Designing a minibinder for a thioredoxin family protein

The target, a thioredoxin family protein from Bacillota: MAKRKVKRKRKLLYFMASWCGPCKHLREYYFDGLAAVFPGQVDFIDAEREPELARFYKVARIPLIVFLENGKEVKRYDGSQNFGFEEFEKFLMEGEANDNDKKNAENING

The starting binder, 92 residues long: GDDDDYENATVTIDLAKVKAKGFTLEKDKAIPRNGVKSVEVLSDDGKTLRLRLRVKKSATKVQMLLRFRNPDTKFVRYVPVKATRDGNRFVQ

Structure prediction before any mutation:
């Protein structure tokens, strides 16, 4: 695994609330599994229990997924867009495979 | 090398238990993590899915995220798998 690349710390913030049925469904359907295979890289945030974070990210509607790179928001997804789940996986994997852009799948073995 | 640290193992998945009965694994969409290098399908009889894993010899646990598709409805289901080593097998 000779990677001579810029490592980018990438995380997803998943904003939800206990009363949000769609939030709980989407979490169970996909994001719990994603968090399990990318430990420490998917944070589930209850917008009512974390009002300062919700305010900082200007959370207006949930579920909301914020893409962080080195602690800075680079993208967000509000759940209504036509957005493939593969984009979350790719985002989390790409920070460590710069020279291996030709072999995107190898990030899985890291 | 890398291959010296890896060996073949198996894991068996009860498709009903993971709510994937009637679904087919999309093996190219699997995300093997935590010591798993690759995943291959050995058999799928519609009830039981058997996978061949390339795993680190030192691994006592494996994790992967599997993607299943219902060929009739096209609906996708994601299945996280966590299993513990038992000899040449991993069990859920």
């Amino acid at each position: 695994m000779a990677k001579r690349k810029v490592k980018r710390k990438r995380k997803l913030l998943y904003f939800m609330a206990s009363w949000c049925g769609p939030c709980k469904h989407l979490r169970e359907y996909y994001f719990d599994g994603l968090a399990a295979v990318f430990p420490g890289q998917v944070d589930f945030i209850d917008a009512e229990r974390e009002p300062e974070l919700a305010r900082f990210y200007k959370v207006a509607r949930i579920p909301l997924i914020v893409f962080l790179e080195n602690g800075k928001e680079v993208k967000r997804y509000d759940g209504s867009q036509n957005f493939g789940f593969e984009e979350f996986e790719k985002f989390l994997m790409e920070g460590e495979a710069n020279d291996n852009d030709k072999k995107n799948a190898e990030n899985i073995n890291g | 090398g890398d291959d010296d640290d890896y060996e073949n193992a198996t894991v068996t998945i009860d498709l009903a238990k993971v709510k994937a009965k009637g679904f087919t694994l999309e093996k190219d969409k699997a995300i093997p993590r935590n010591g798993v290098k690759s995943v291959e399908v050995l058999s799928d009889d519609g009830k039981t899915l058997r996978l061949r894993l390339r795993v680190k010899k030192s691994a006592t646990k494996v994790q992967m995220l599997l993607r299943f598709r219902n060929p009739d409805t096209k609906f996708v289901r994601y299945v996280p798998v966590k299993a513990t080593r038992d000899g040449n097998r991993f069990v859920q």

The site is a largely helical surface where the target's Y29, Y30, G33, V37, F38 and F85 lie near the acidic E86 and E89. The binder meets it with a loop and its fourth and fifth strands. All structures and binding changes here are computed, not measured. Each step is compared with the reference, the best design so far.

1. What does R67->N do on the binder's fourth strand? Result: A large predicted loss. R67 forms a salt bridge with the target's E86, whereas the variant has no reliable pose. Asparagine is shorter and neutral, so it probably cannot maintain that pairing.

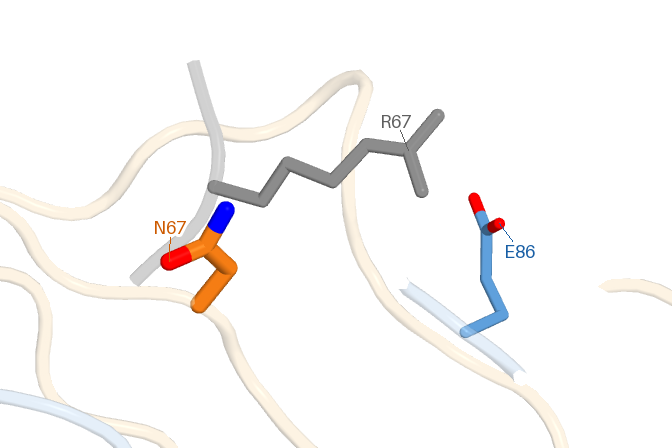
R67->N beside target E86, with the old side chain gray, the new one orange and target residues blue. The close-ups each come from a single predicted structure, whose polar contacts are dashed; the discussion ignores those that don't recur across predictions.

2. How does L65->A fare on the same strand? Result: It is disfavored by the calculation. L65 rests against the target's G33 and V37, and with alanine the binder cannot be placed confidently. Glycine leaves room on a helix surface, which leucine presumably fills better than a methyl group.

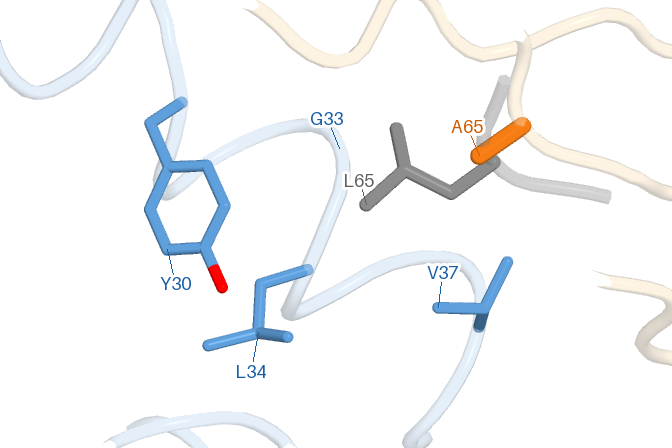
L65->A overlaid on the earlier pose, with target Y30, G33, L34 and V37.

3. What follows from R67->I? Result: It comes out far behind in the prediction. Isoleucine suits strands but has no charge to offer the target's E86, and no dependable pose emerges.

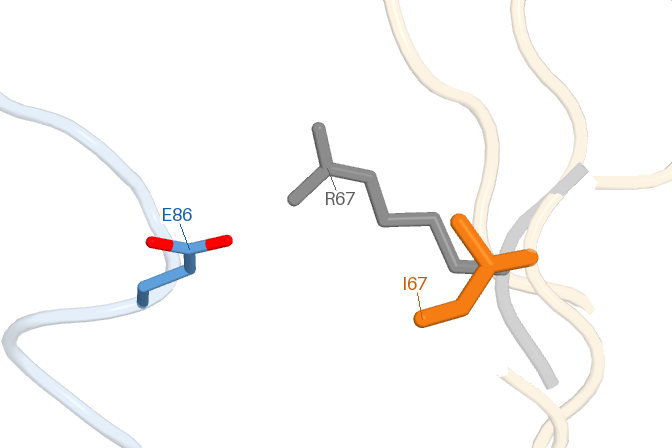
R67->I overlaid on the earlier pose, with target E86.

4. And R67->H? Result: This replacement is predicted to diminish binding sharply, again leaving the pose uncertain. Histidine is short and mostly neutral. Taken together, the variants here suggest that pairing with the target's E86 takes arginine's reach and charge.

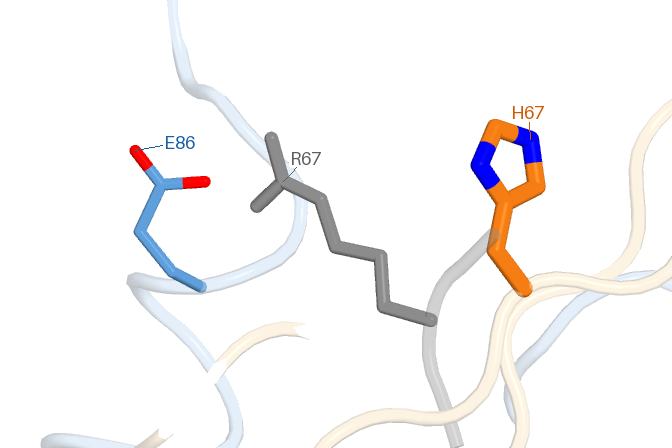
R67->H beside target E86.

5. What happens with I31->V in the binder's loop? Result: A predicted gain, making this the reference. Valine keeps isoleucine's contacts with the target's F38 and E89 and adds M93. The pose shifts, and binder Q63 meets target V37. The smaller side chain may let the binder settle more snugly.

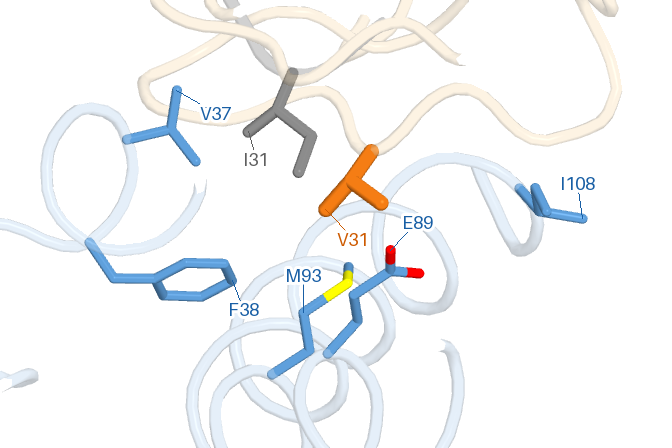
I31->V with target V37, F38, E89 and M93.

6. How does R33->S fare in that loop? Result: It is strongly disfavored by the calculation. R33 hydrogen-bonds to the backbone of the target's V37, lies against F38 and forms a salt bridge with E96. Serine, probably too short to span these partners, yields no trustworthy pose.

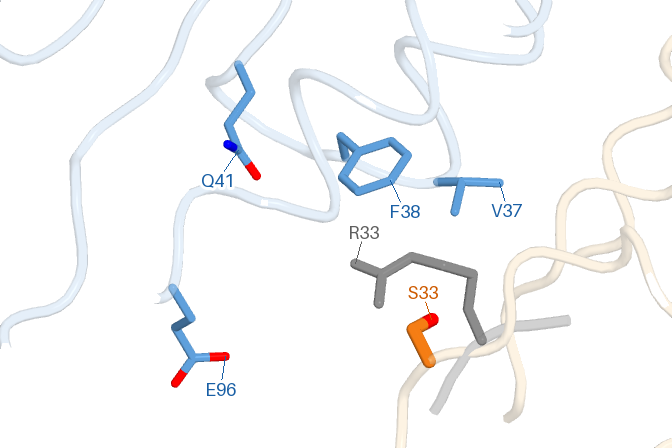
R33->S with target V37, F38, Q41 and E96.

7. What does Y6->H do on the binder's first strand? Result: The variant is expected to be a much weaker binder. Its placement is uncertain, yet Y6 has no consistent contact with the target, so the contacts do not explain the loss. An effect on the binder's own fold is possible.

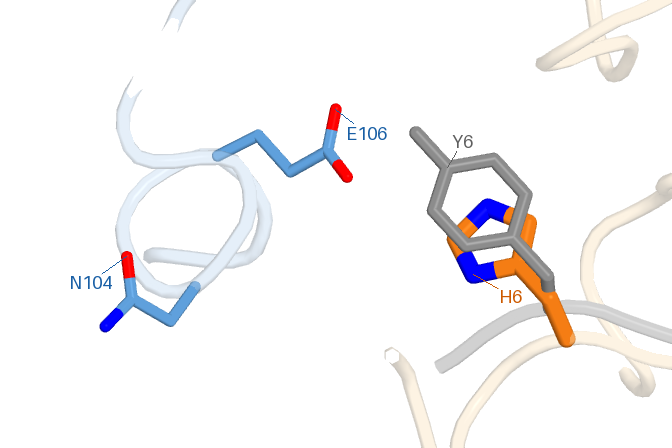
Y6->H with target N104 and E106.

8. What about P32->L, between the binder's V31 and R33? Result: It comes out ahead in the prediction and joins V31 in the reference. Proline and leucine each only graze the target's M93, so the contacts offer no explanation. Removing proline's backbone constraint may help the loop position its neighbors.

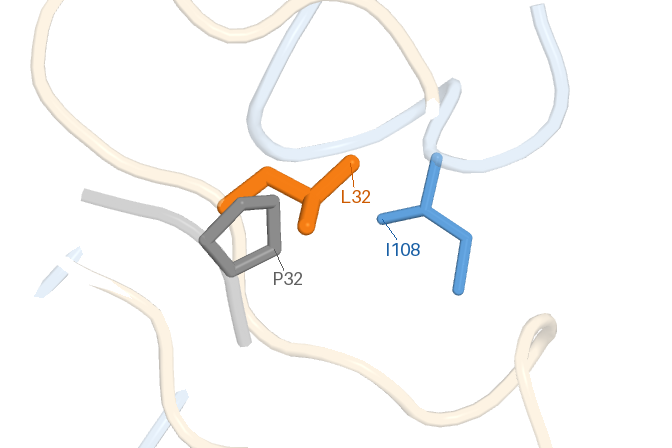
P32->L with target I108.

9. What does Y78->R bring on the fifth strand? Result: A large predicted loss. Tyrosine sits against the target's Y29, Y30 and F85. Of these, arginine keeps only Y30, while forming a salt bridge with E106. The pose shifts: binder P80 gains target A36, but binder R33 and L65 lose their packing against V37 and L34, respectively. Binder V76 also loses its backbone hydrogen bond to target Y29. A new charge pair seems poor compensation for a ring in this aromatic cluster.

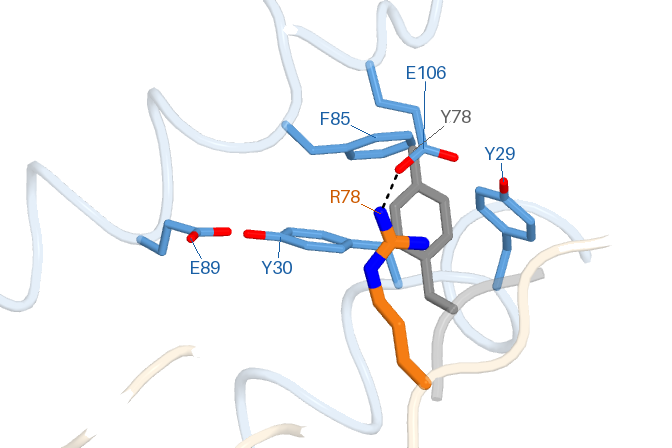
Y78->R with target Y29, Y30, F85 and E106.

10. How does L65->Y fare? Result: It falls far behind in the prediction. In the reference, L65 nestles among the target's Y30, G33, L34 and V37, while tyrosine gives no convincing pose. Alongside the alanine result, this suggests a space suited to a medium-sized nonpolar side chain.

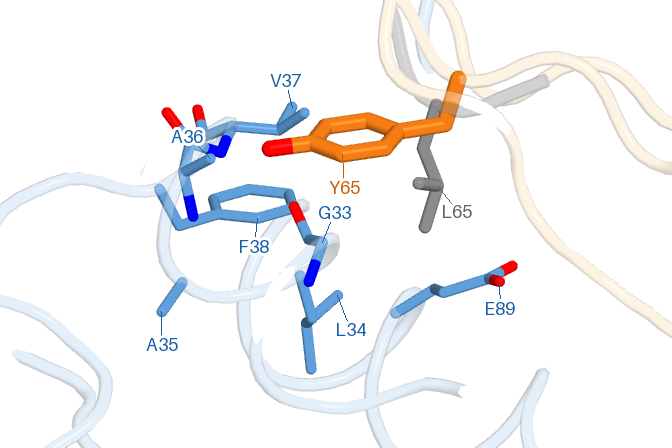
L65->Y overlaid on the earlier pose, with target G33, L34, V37 and F38.

11. What follows from D28->T in the binder's loop? Result: It is predicted to diminish binding. Neither residue touches the target consistently, although the pose shifts. The contacts leave the cause open; aspartate may help shape the loop.

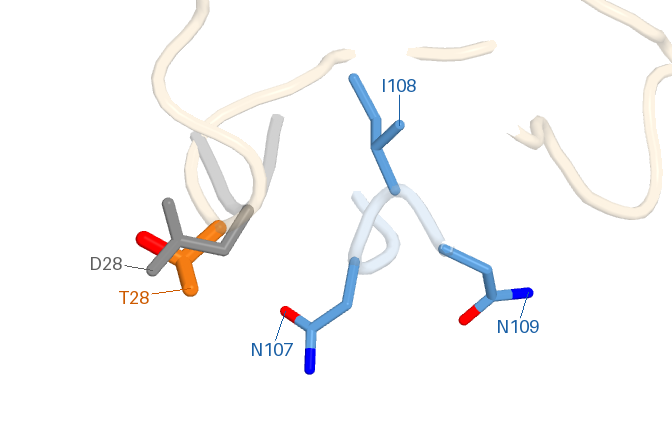
D28->T with target N107, I108 and N109.

12. What does K82->V do on the fifth strand? Result: It is predicted to boost binding greatly and is carried into the reference. Valine, like lysine, lies against the target's A36. The pose shifts, and binder K29 gives up a salt bridge with target E86. A compact, nonpolar residue that favors strands plausibly suits alanine's methyl group better than a flexible, charged one.

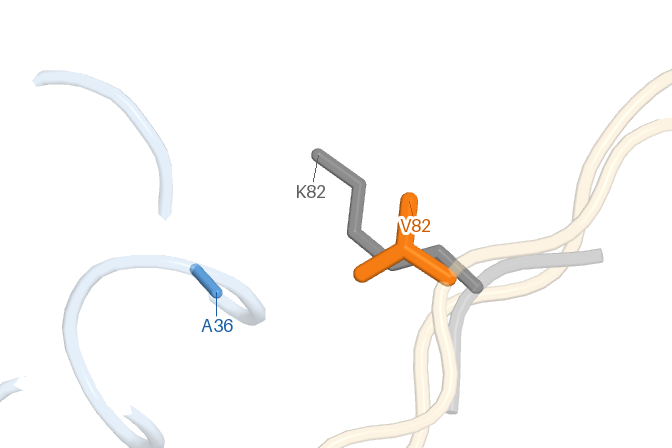
K82->V beside target A36.

13. What about V82->I? Result: The prediction is essentially unchanged, so the reference keeps valine. Isoleucine touches the target's V37 as well as A36, with no clear benefit. Either branched nonpolar residue appears to fit.

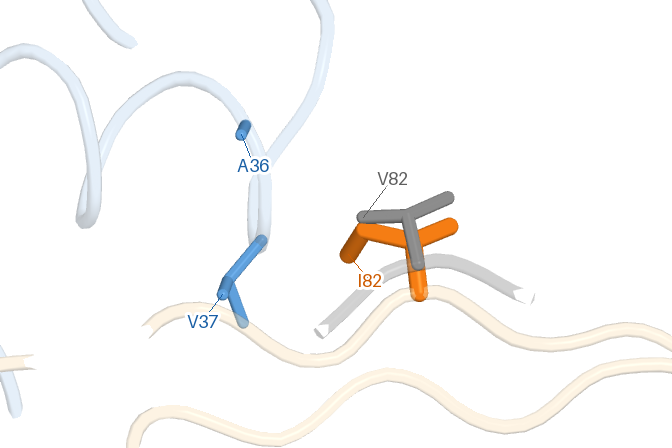
V82->I with target A36 and V37.

14. How does Y78->F fare? Result: It comes out about level in the prediction, and tyrosine stays. Phenylalanine preserves the packing against the target's Y29, Y30 and F85, while binder R67 gains a salt bridge with target E89. Given the arginine result, the ring seems to matter and the hydroxyl to be dispensable.

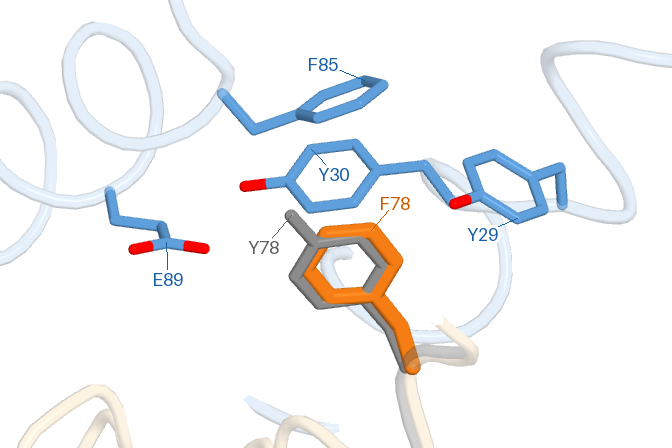
Y78->F with target Y29, Y30, F85 and E89.

15. What happens with R33->H? Result: The variant is expected to be a weaker binder. Histidine still lies against the target's V37 and F38, but lacks arginine's hydrogen bond to the V37 backbone and its salt bridge with E96. Those polar interactions probably account for the difference.

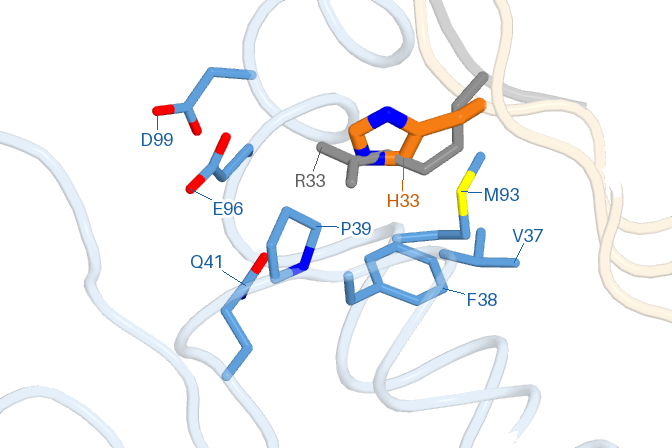
R33->H with target V37, F38 and E96.

16. And R33->M? Result: A large predicted loss. Methionine resembles arginine's nonpolar stem and keeps the packing on the target's V37 and F38. The backbone hydrogen bond and E96 salt bridge disappear, however, and the pose shifts. Length without the charged tip appears insufficient.

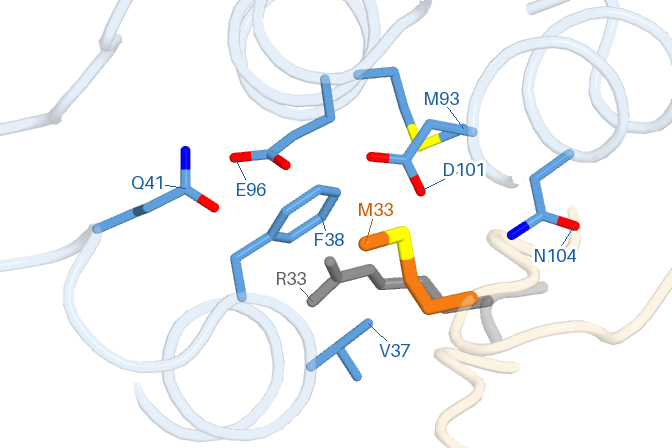
R33->M with target V37, F38 and E96.

17. What does R33->T do? Result: It is disfavored by the calculation. Threonine retains only the contact with the target's F38, in a shifted pose. No replacement tried here shows arginine's polar contacts, which may explain why all trail it, though not why serine and methionine trail furthest.

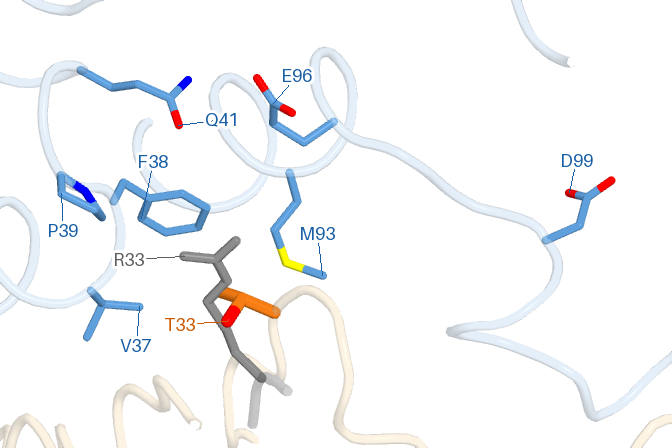
R33->T with target V37, F38 and E96.

The best design comes from step 12 and carries I31->V + P32->L + K82->V. It is expected to be a much stronger binder than the start, and its interface is modelled with confidence.

Its sequence: GDDDDYENATVTIDLAKVKAKGFTLEKDKAVLRNGVKSVEVLSDDGKTLRLRLRVKKSATKVQMLLRFRNPDTKFVRYVPVVATRDGNRFVQ

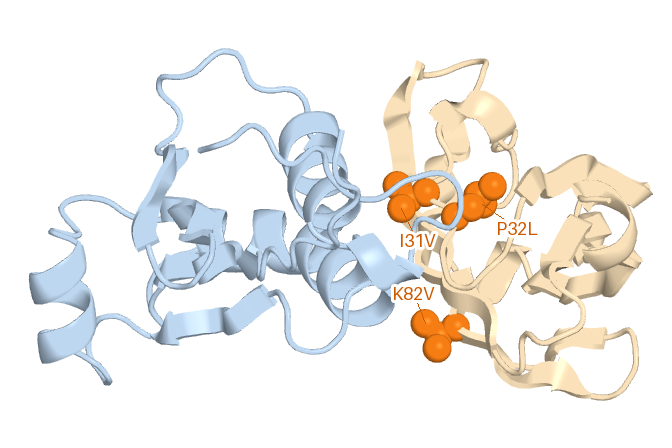
The final complex, with the target pale blue, the binder pale orange and side chains that differ from the start as orange spheres.

What does this target want from a binder? The predictions favor well-fitted nonpolar side chains along its helices: leucine at binder position 65 against Y30, G33, L34 and V37; tyrosine or phenylalanine at 78 against Y29, Y30 and F85; and valine or isoleucine at 82 against A36. Valine is preferred to isoleucine at 31, facing F38, E89 and M93, with leucine ahead of proline at 32. Binder Q63 and P80 add packing on target V37 and G33, and binder V76 makes a backbone hydrogen bond to target Y29, though these positions are untested.

The predictions also favor arginine at 33, reaching the target's V37 backbone and E96. Arginine at 67 is preferred too, although its early salt bridge with E86 is not among the final design's contacts. They argue against replacing either arginine with the residues tried, making position 65 much smaller or bulkier, and placing a long, positive side chain at 78 or 82. Binder Y6 and D28 also look worth keeping, despite making no steady contact with the target.